Designing a minibinder against a bacterial DUF1311 domain-containing protein

An arginine on one of the target's helices stood out at this site, offering both a hydrocarbon stem to pack against and a charged tip for hydrogen bonds. Around it lay a pair of prolines, a lysine and a tyrosine.

Target sequence: MRHALPLLVLMPLGQVMAAGPAFDCSKVESGSIEAQICQSESLSALDRKMAEVYKAAQQKAGNEHPPVLKAEQRGWIKGRNDCWKSDDQPTCIADSYRLRIAELQARYRLIEATDPVFFQCDGNPAKEVVASFFRTEPPTAIVEFGDSSSLMYQQPAASGARYQGQNESFWEHQGEATVVWGYEAPEMKCKAR

Starting binder, 63 residues: SRLKRKLQKELDLYQKLLYFFENGGPSNPYDGDTDEQIEGYKAEFRAEIKYLKYLLDIVDKIE

Backbone model:
Amino acid sequence: MRHALPLLVLMPLGQVMAAGPAFDCSKVESGSIEAQICQSESLSALDRKMAEVYKAAQQKAGNEHPPVLKAEQRGWIKGRNDCWKSDDQPTCIADSYRLRIAELQARYRLIEATDPVFFQCDGNPAKEVVASFFRTEPPTAIVEFGDSSSLMYQQPAASGARYQGQNESFWEHQGEATVVWGYEAPEMKCKAR
Amino acid sequence: SRLKRKLQKELDLYQKLLYFFENGGPSNPYDGDTDEQIEGYKAEFRAEIKYLKYLLDIVDKIE
């Protein structure tokens, strides 16, 4: 009687459901962001998608040096875990996953970009901006100017298509674009070629 | 100078990479790196940072 009852109660069938996240939930700290992911089917599904996307990015990165993918993923995990500061932690965590997945899909070309669009800025042939767009969720662009590039996320706009990177912005409407390339940089007025 | 800006950008990159390895902790579930491999990356980044700082110091002295 004593031995049968613990065995029958140990595994409620309702808790044996869809797979958890890609990491080991038996080792997570109580009250952590990881624990919250483990307890949410939707957040666990985002983590499984992240693991899949990261693995594909690793294959594309090959012997990347310096190992930017590895380092930035560690930084991203810390950033996700800072969601403990948020008033809406599940949304903060979900958005962290969605943005990073989109970033990896674009940077490592895990989905196909549009054909690049070339822009001449300020009437100057030496000022060329090149934009490639990705049907990620949210939509992204990789915009190149000079010897640098910026990954940008689509933003709400009253007209055209607006993209925002860290210190760069690209706002396109009908073959014309306004580009800001750096913190407080002046606008460049660009036309598609 | 153009050389100085390129060296500074590379220094900023390695400082960011080191920061992420030091502050991301050993539990990255998406990689199978061992603690030894993680410490190896940190040591590599520290060496690159030291070298880039040395080069930047030289550039400042010859301007």

Binding was never measured; every structure and outcome here came from a computational prediction.

Initially, the binder's first helix lay along target residues Pro66 to Lys78. The loop that followed reached target Phe23, Asp47, Tyr54, Lys70 and Arg74, and the second helix met target His65, Pro67 and Lys70. All substitutions were in the binder, and each candidate was built from, and compared with, the best design so far.

1. The substitution p.Leu17Val made no real difference to predicted binding. In the first helix, valine reached the same target residues as leucine, Pro66, Val68 and Ala71, so a smaller hydrophobic side chain apparently sufficed. It was not kept.

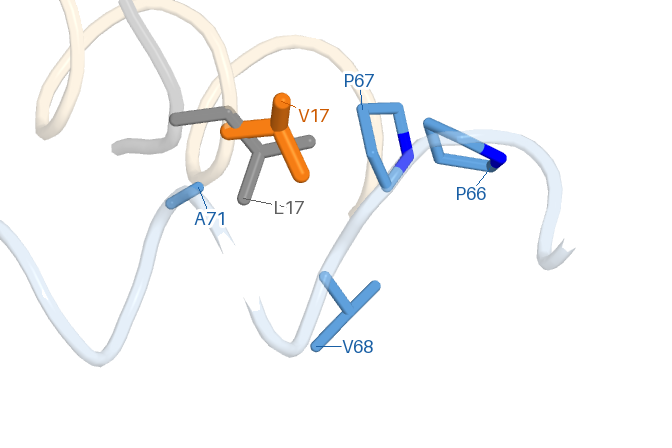
Close-up of p.Leu17Val, with the old side chain gray, the new one orange, and target Pro66, Pro67, Val68 and Ala71 blue. Only one of the repeated predictions is pictured each time, with dashes for its possible hydrogen bonds; the discussion ignores those that don't recur across predictions.

2. With p.Leu13Ile in place, the target was predicted to be engaged less well than by the best design so far. This first-helix leucine grazed target Pro66 and Val68, while isoleucine grazed only Pro66. Such marginal contacts explained little, though isoleucine's branching near the backbone may have suited the helix less. Leucine stayed.

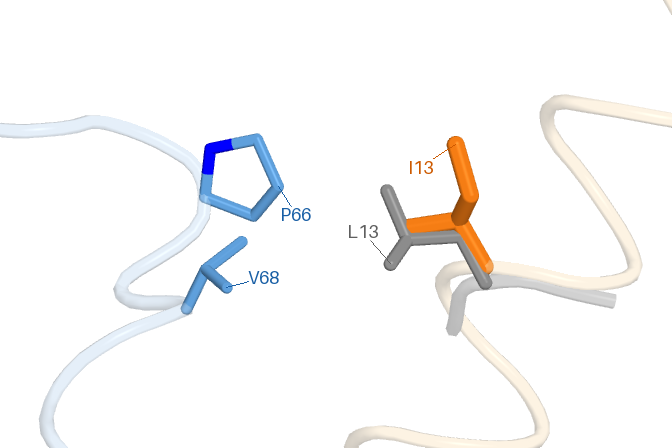
The p.Leu13Ile substitution beside target Pro66 and Val68.

3. All told, the p.Pro26Asp variant was predicted to bind more strongly. Both loop residues only brushed target Arg74. Elsewhere, binder Gly25 gained a backbone-to-backbone hydrogen bond with that arginine, and binder Lys9 bonded to the backbone of target Asp147. Removing the rigid proline may have let the loop settle differently. The substitution was carried forward.

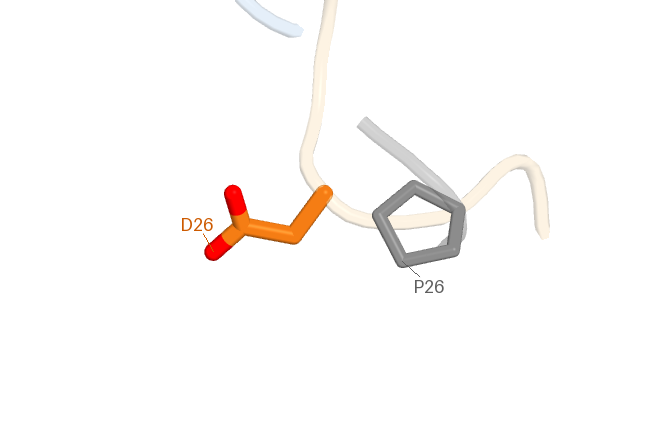
The p.Pro26Asp substitution, with the old binder overlaid on the new pose.

4. Introducing p.Phe21Tyr left modelled binding about the same. The first-helix ring still lay against target Ala71 and Arg74 but lost target Lys70, while binder Asp33 gained a salt bridge to target Arg74. The added hydroxyl brought no net benefit, and phenylalanine remained.

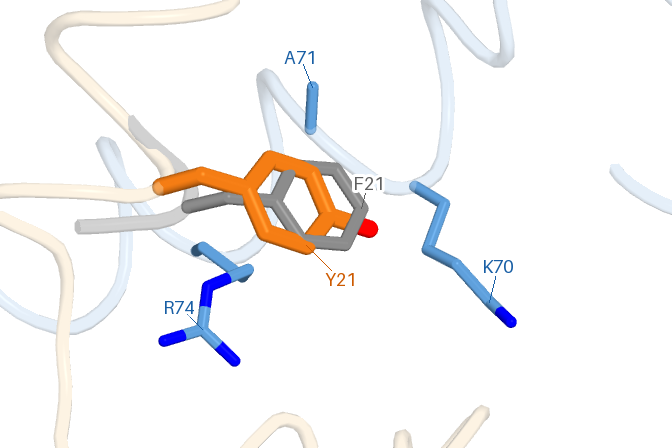
The p.Phe21Tyr substitution with target Lys70, Ala71 and Arg74.

5. With p.Phe20Asn, predicted engagement roughly matched that of the best design so far. Asparagine gave up packing against target Glu72 but retained target Ala71 and Gly75, suggesting that this first-helix position did not need a ring. The change was not adopted.

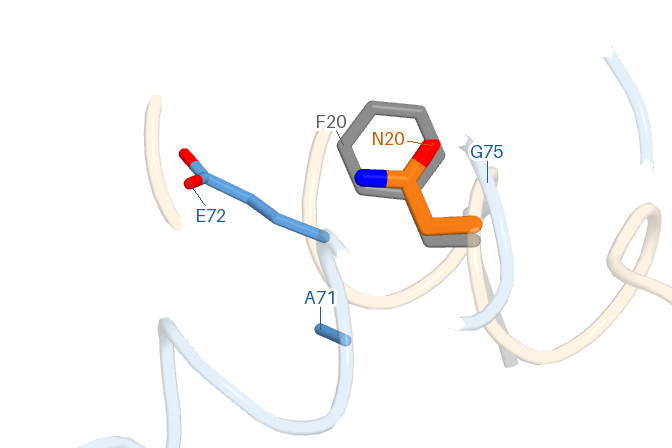
The p.Phe20Asn substitution near target Ala71, Glu72 and Gly75.

6. Overall, the p.Gly25Tyr variant was computed to bind more weakly. Tyrosine preserved the loop's backbone hydrogen bonds to target Arg74, added a bond to target Glu34 and packed against target Ile77, so the contacts did not explain the decline. The loop may have needed glycine's unusual backbone freedom, and glycine stayed.

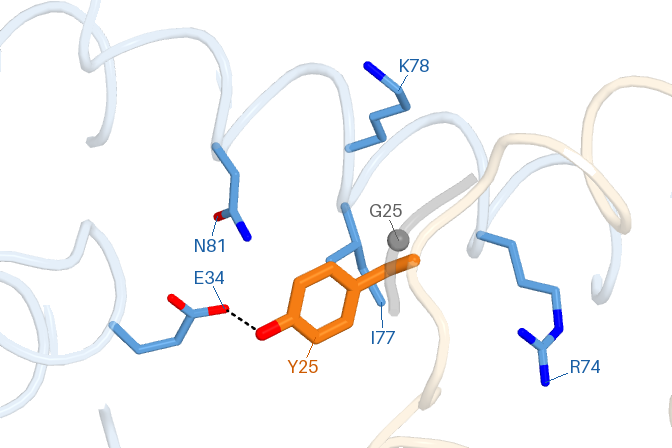
The p.Gly25Tyr substitution among target Glu34, Arg74, Ile77, Lys78 and Asn81.

7. Together, p.Phe20Glu/p.Tyr30Thr/p.Phe45Tyr made predicted binding far worse. In the binder's loop, Tyr30 had hydrogen-bonded to target Asp47 and nestled against target Met50, Ala51, Tyr54, Gln73 and Ile77; threonine scarcely reached Tyr54. Binder Glu20 retained only target Ala71, while Tyr45 in the second helix still met target Pro67. Losing the large loop side chain seemed the likeliest cause, although it was not tested alone. The set was discarded.

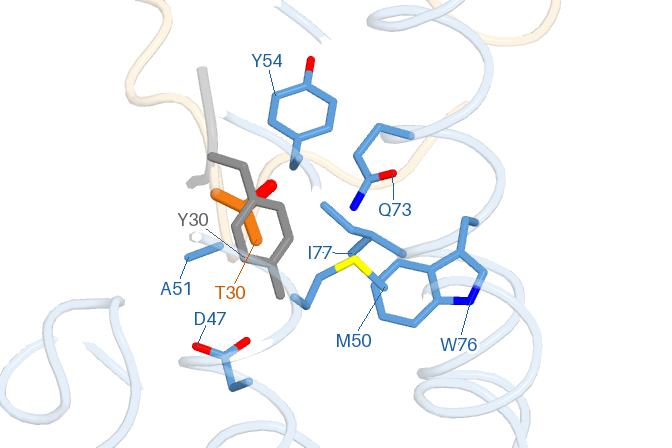
The p.Tyr30Thr substitution with target Asp47, Met50, Ala51, Tyr54, Gln73, Trp76 and Ile77.

8. With p.Leu13Lys/p.Phe21Ser/p.Phe45Ile in place, modelled engagement fell far below that of the best design so far. Binder Leu13 had rested on target Pro66, binder Phe21 on target Lys70, Ala71 and Arg74, and binder Phe45 on target Pro67. Their replacements made only glancing contacts. A new salt bridge from binder Lys6 to target Asp147 apparently could not offset the packing lost from both helices. None was kept.

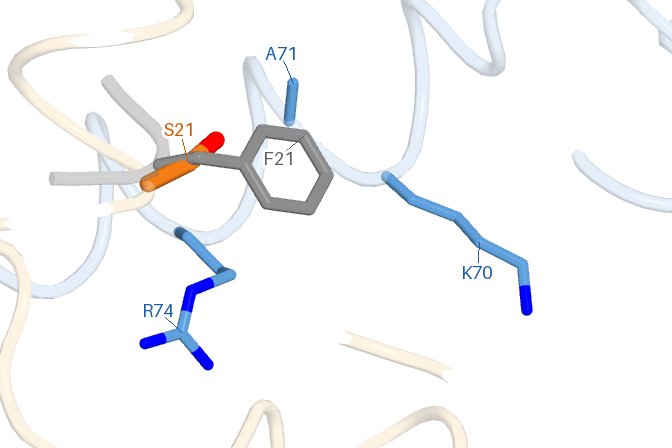
The p.Phe21Ser substitution facing target Lys70, Ala71 and Arg74.

9. On balance, the p.Pro29Tyr variant was expected to bind more strongly. Proline had packed only against target Phe23, whereas tyrosine also covered target Ala22 and hydrogen-bonded to target Arg80. A longer, polar-tipped ring plausibly let the loop use both nonpolar and polar surface, despite some contacts lost elsewhere. This became the best design so far.

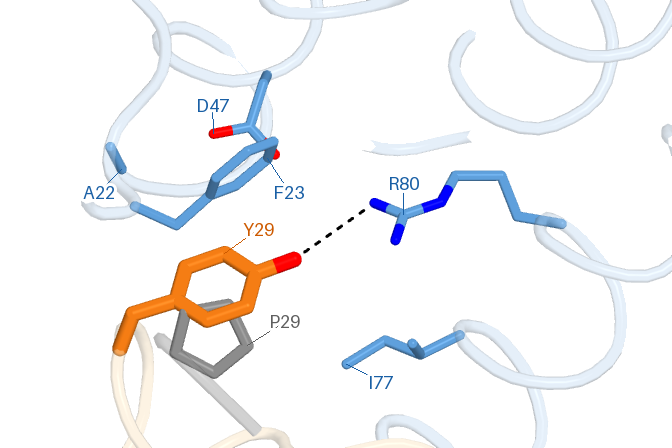
The p.Pro29Tyr substitution with target Ala22, Phe23, Asp47, Ile77 and Arg80.

10. The combination p.Lys9His/p.Asn23Gln/p.Gly25Gln made computed binding worse. In the binder's first helix, His9 lost a faint contact with target Asp147, while Gln23 packed against target Lys78. In its loop, Gln25 lost the backbone hydrogen bond to target Arg74. This fitted a preference for glycine without isolating it, and the set was dropped.

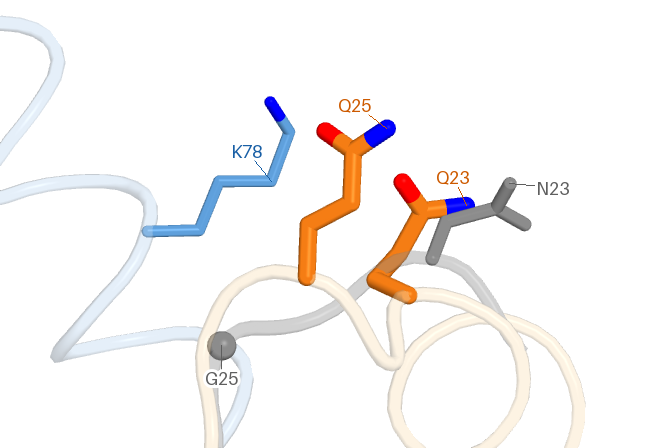
The p.Asn23Gln/p.Gly25Gln substitutions near target Lys78, with the old binder overlaid on the new pose.

11. With p.Phe21Asp/p.Gly24Gln/p.Glu44Gly, the target was predicted to be engaged far less well than by the best design so far. Binder Asp21 formed a salt bridge with target Arg74 but surrendered the ring's packing. Binder Gln24 lost glycine's light contacts, and Gly44 in the second helix lost the hydrogen bond to target His65. Charge pairing seemingly could not repay these losses, and nothing was retained.

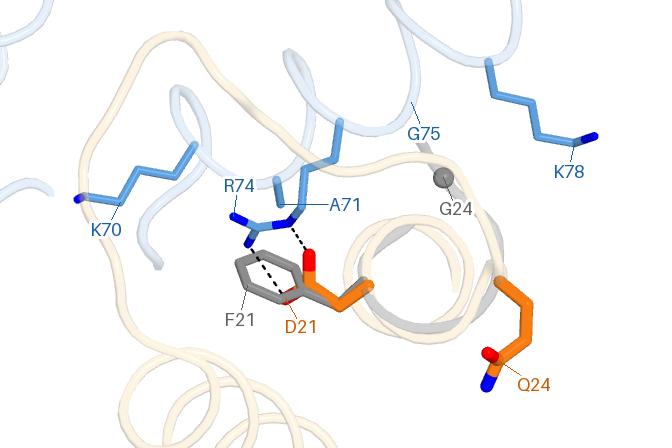
The p.Phe21Asp/p.Gly24Gln substitutions with target Lys70, Ala71, Arg74, Gly75 and Lys78.

12. All told, the p.Tyr14Gln/p.Gly24Tyr/p.Tyr30Met variant bound more weakly in the prediction. Binder Met30 still packed against target Met50, Ala51 and Tyr54 but lacked the hydroxyl that had bonded to target Asp47. Binder Gln14 only skimmed target Pro66, where tyrosine had packed. These losses may have outweighed new packing from binder Tyr24 onto target Arg74 and Lys78. The candidate was set aside.

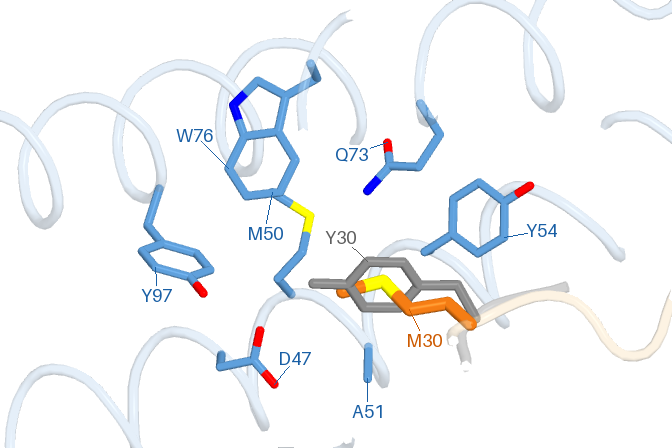
The p.Tyr30Met substitution among target residues including Asp47, Met50, Ala51, Tyr54 and Gln73.

13. The substitution p.Lys16Asn left predicted binding essentially unchanged. It removed a salt bridge from the first helix to target Glu72, suggesting that this pair contributed little, as is common for charges exposed to water. Lysine was retained.

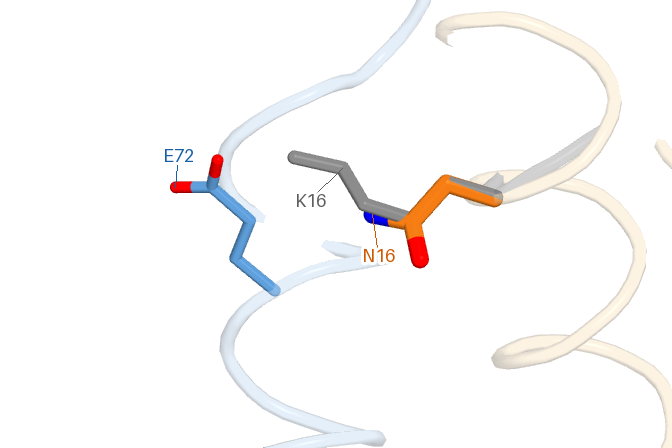
The p.Lys16Asn substitution beside target Glu72.

14. With p.Phe21Met/p.Gly32Asn/p.Glu48Lys in place, modelled engagement surpassed that of the best design so far. Binder Met21, flexible and hydrophobic, preserved phenylalanine's contacts with target Lys70, Ala71 and Arg74. Loop position 32 still made no lasting contact, but Lys48 in the second helix newly packed against target Pro66. Binder Lys6 also gained a salt bridge to target Asp147. No single substitution could be credited, and all three were carried forward.

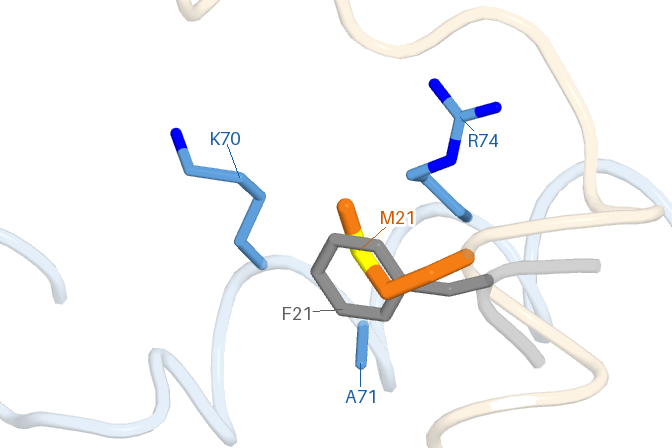
The p.Phe21Met substitution with target Lys70, Ala71 and Arg74.

15. Taken together, the p.Phe20Tyr/p.Asp31Glu/p.Phe45Tyr variant was predicted to bind more weakly. Binder Tyr20 added packing against target Glu72, and binder Glu31 kept aspartate's bonds to target Tyr54, Gln58 and Lys70. Binder Tyr45 bonded to the backbone of target Pro67 but lost target Pro66 and Ala71, while binder Glu44 lost target His65. A less well seated second helix was one possible explanation. The set was not kept.

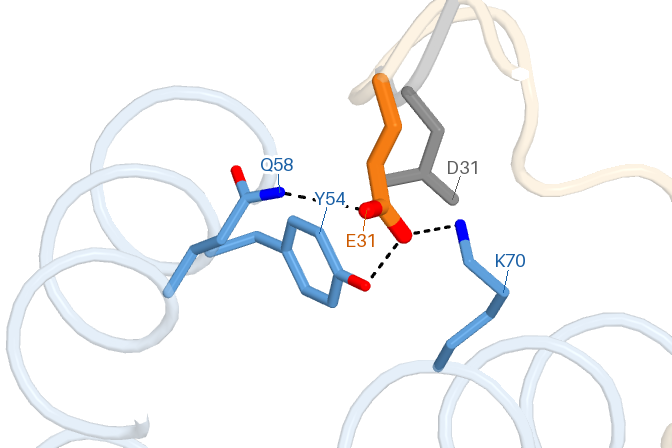
The p.Asp31Glu substitution near target Tyr54, Gln58 and Lys70.

16. Tried on this newer background, p.Phe20Asn again made little difference to predicted binding. Asparagine kept the packing against target Ala71 and Gly75 and added a hydrogen bond to that alanine's backbone, without evident benefit. Phenylalanine stayed.

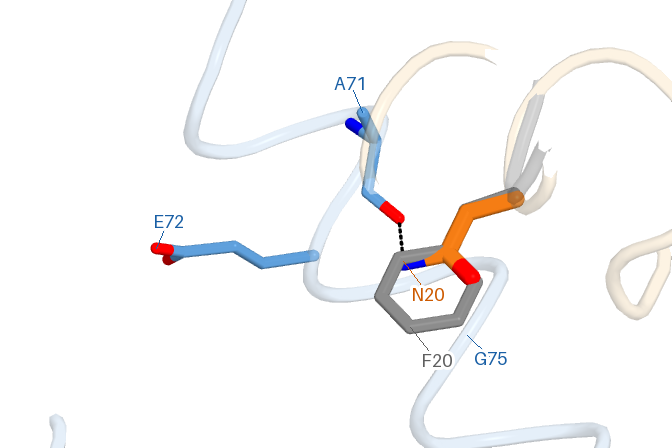
The p.Phe20Asn substitution with target Ala71, Glu72 and Gly75.

The best design overall was candidate 14, carrying p.Phe21Met/p.Pro26Asp/p.Pro29Tyr/p.Gly32Asn/p.Glu48Lys. It was predicted to bind far better than the starting binder, and its interface was modelled with confidence.

Final sequence: SRLKRKLQKELDLYQKLLYFMENGGDSNYYDNDTDEQIEGYKAEFRAKIKYLKYLLDIVDKIE

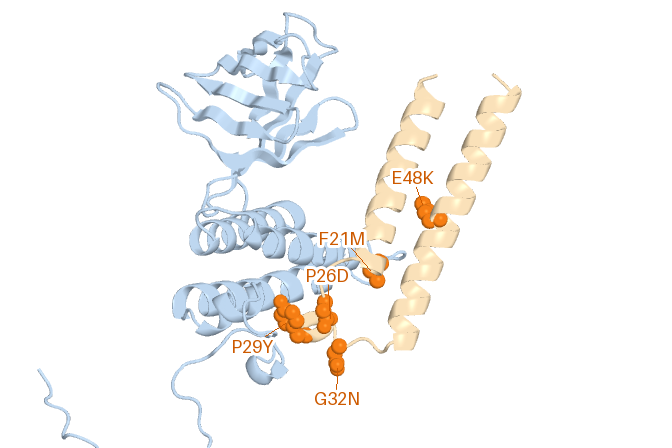
The whole final complex, with the target pale blue, the binder pale orange and side chains that differ from the start as orange spheres.

In the binder's loop, the predictions favored aspartate at 26 and tyrosine at 29 over the original prolines, each an improvement on its own. They also favored glycine at 25, whose backbone met target Arg74. Tyrosine at 30 supplied a ring against target Tyr54 and a hydroxyl for target Asp47, although its replacements were tested only in combination. Binder Asp31 and Asp33 provided negative charge opposite target Lys70.

On the binder's helices, the predictions favored a sizeable, largely hydrophobic side chain at 21, lying across target Ala71 and Arg74. Binder Tyr14, Leu17, Tyr41, Phe45 and Lys48 covered the nonpolar patch from target Pro66 to Val68, and binder Glu44 bonded to target His65. Binder positions 16 and 20 tolerated asparagine, and 17 tolerated valine. The changes to avoid were isoleucine at 13, a bulky residue at 25 and, judging from combined substitutions, small polar residues at 21 or 30 and replacement of Phe45.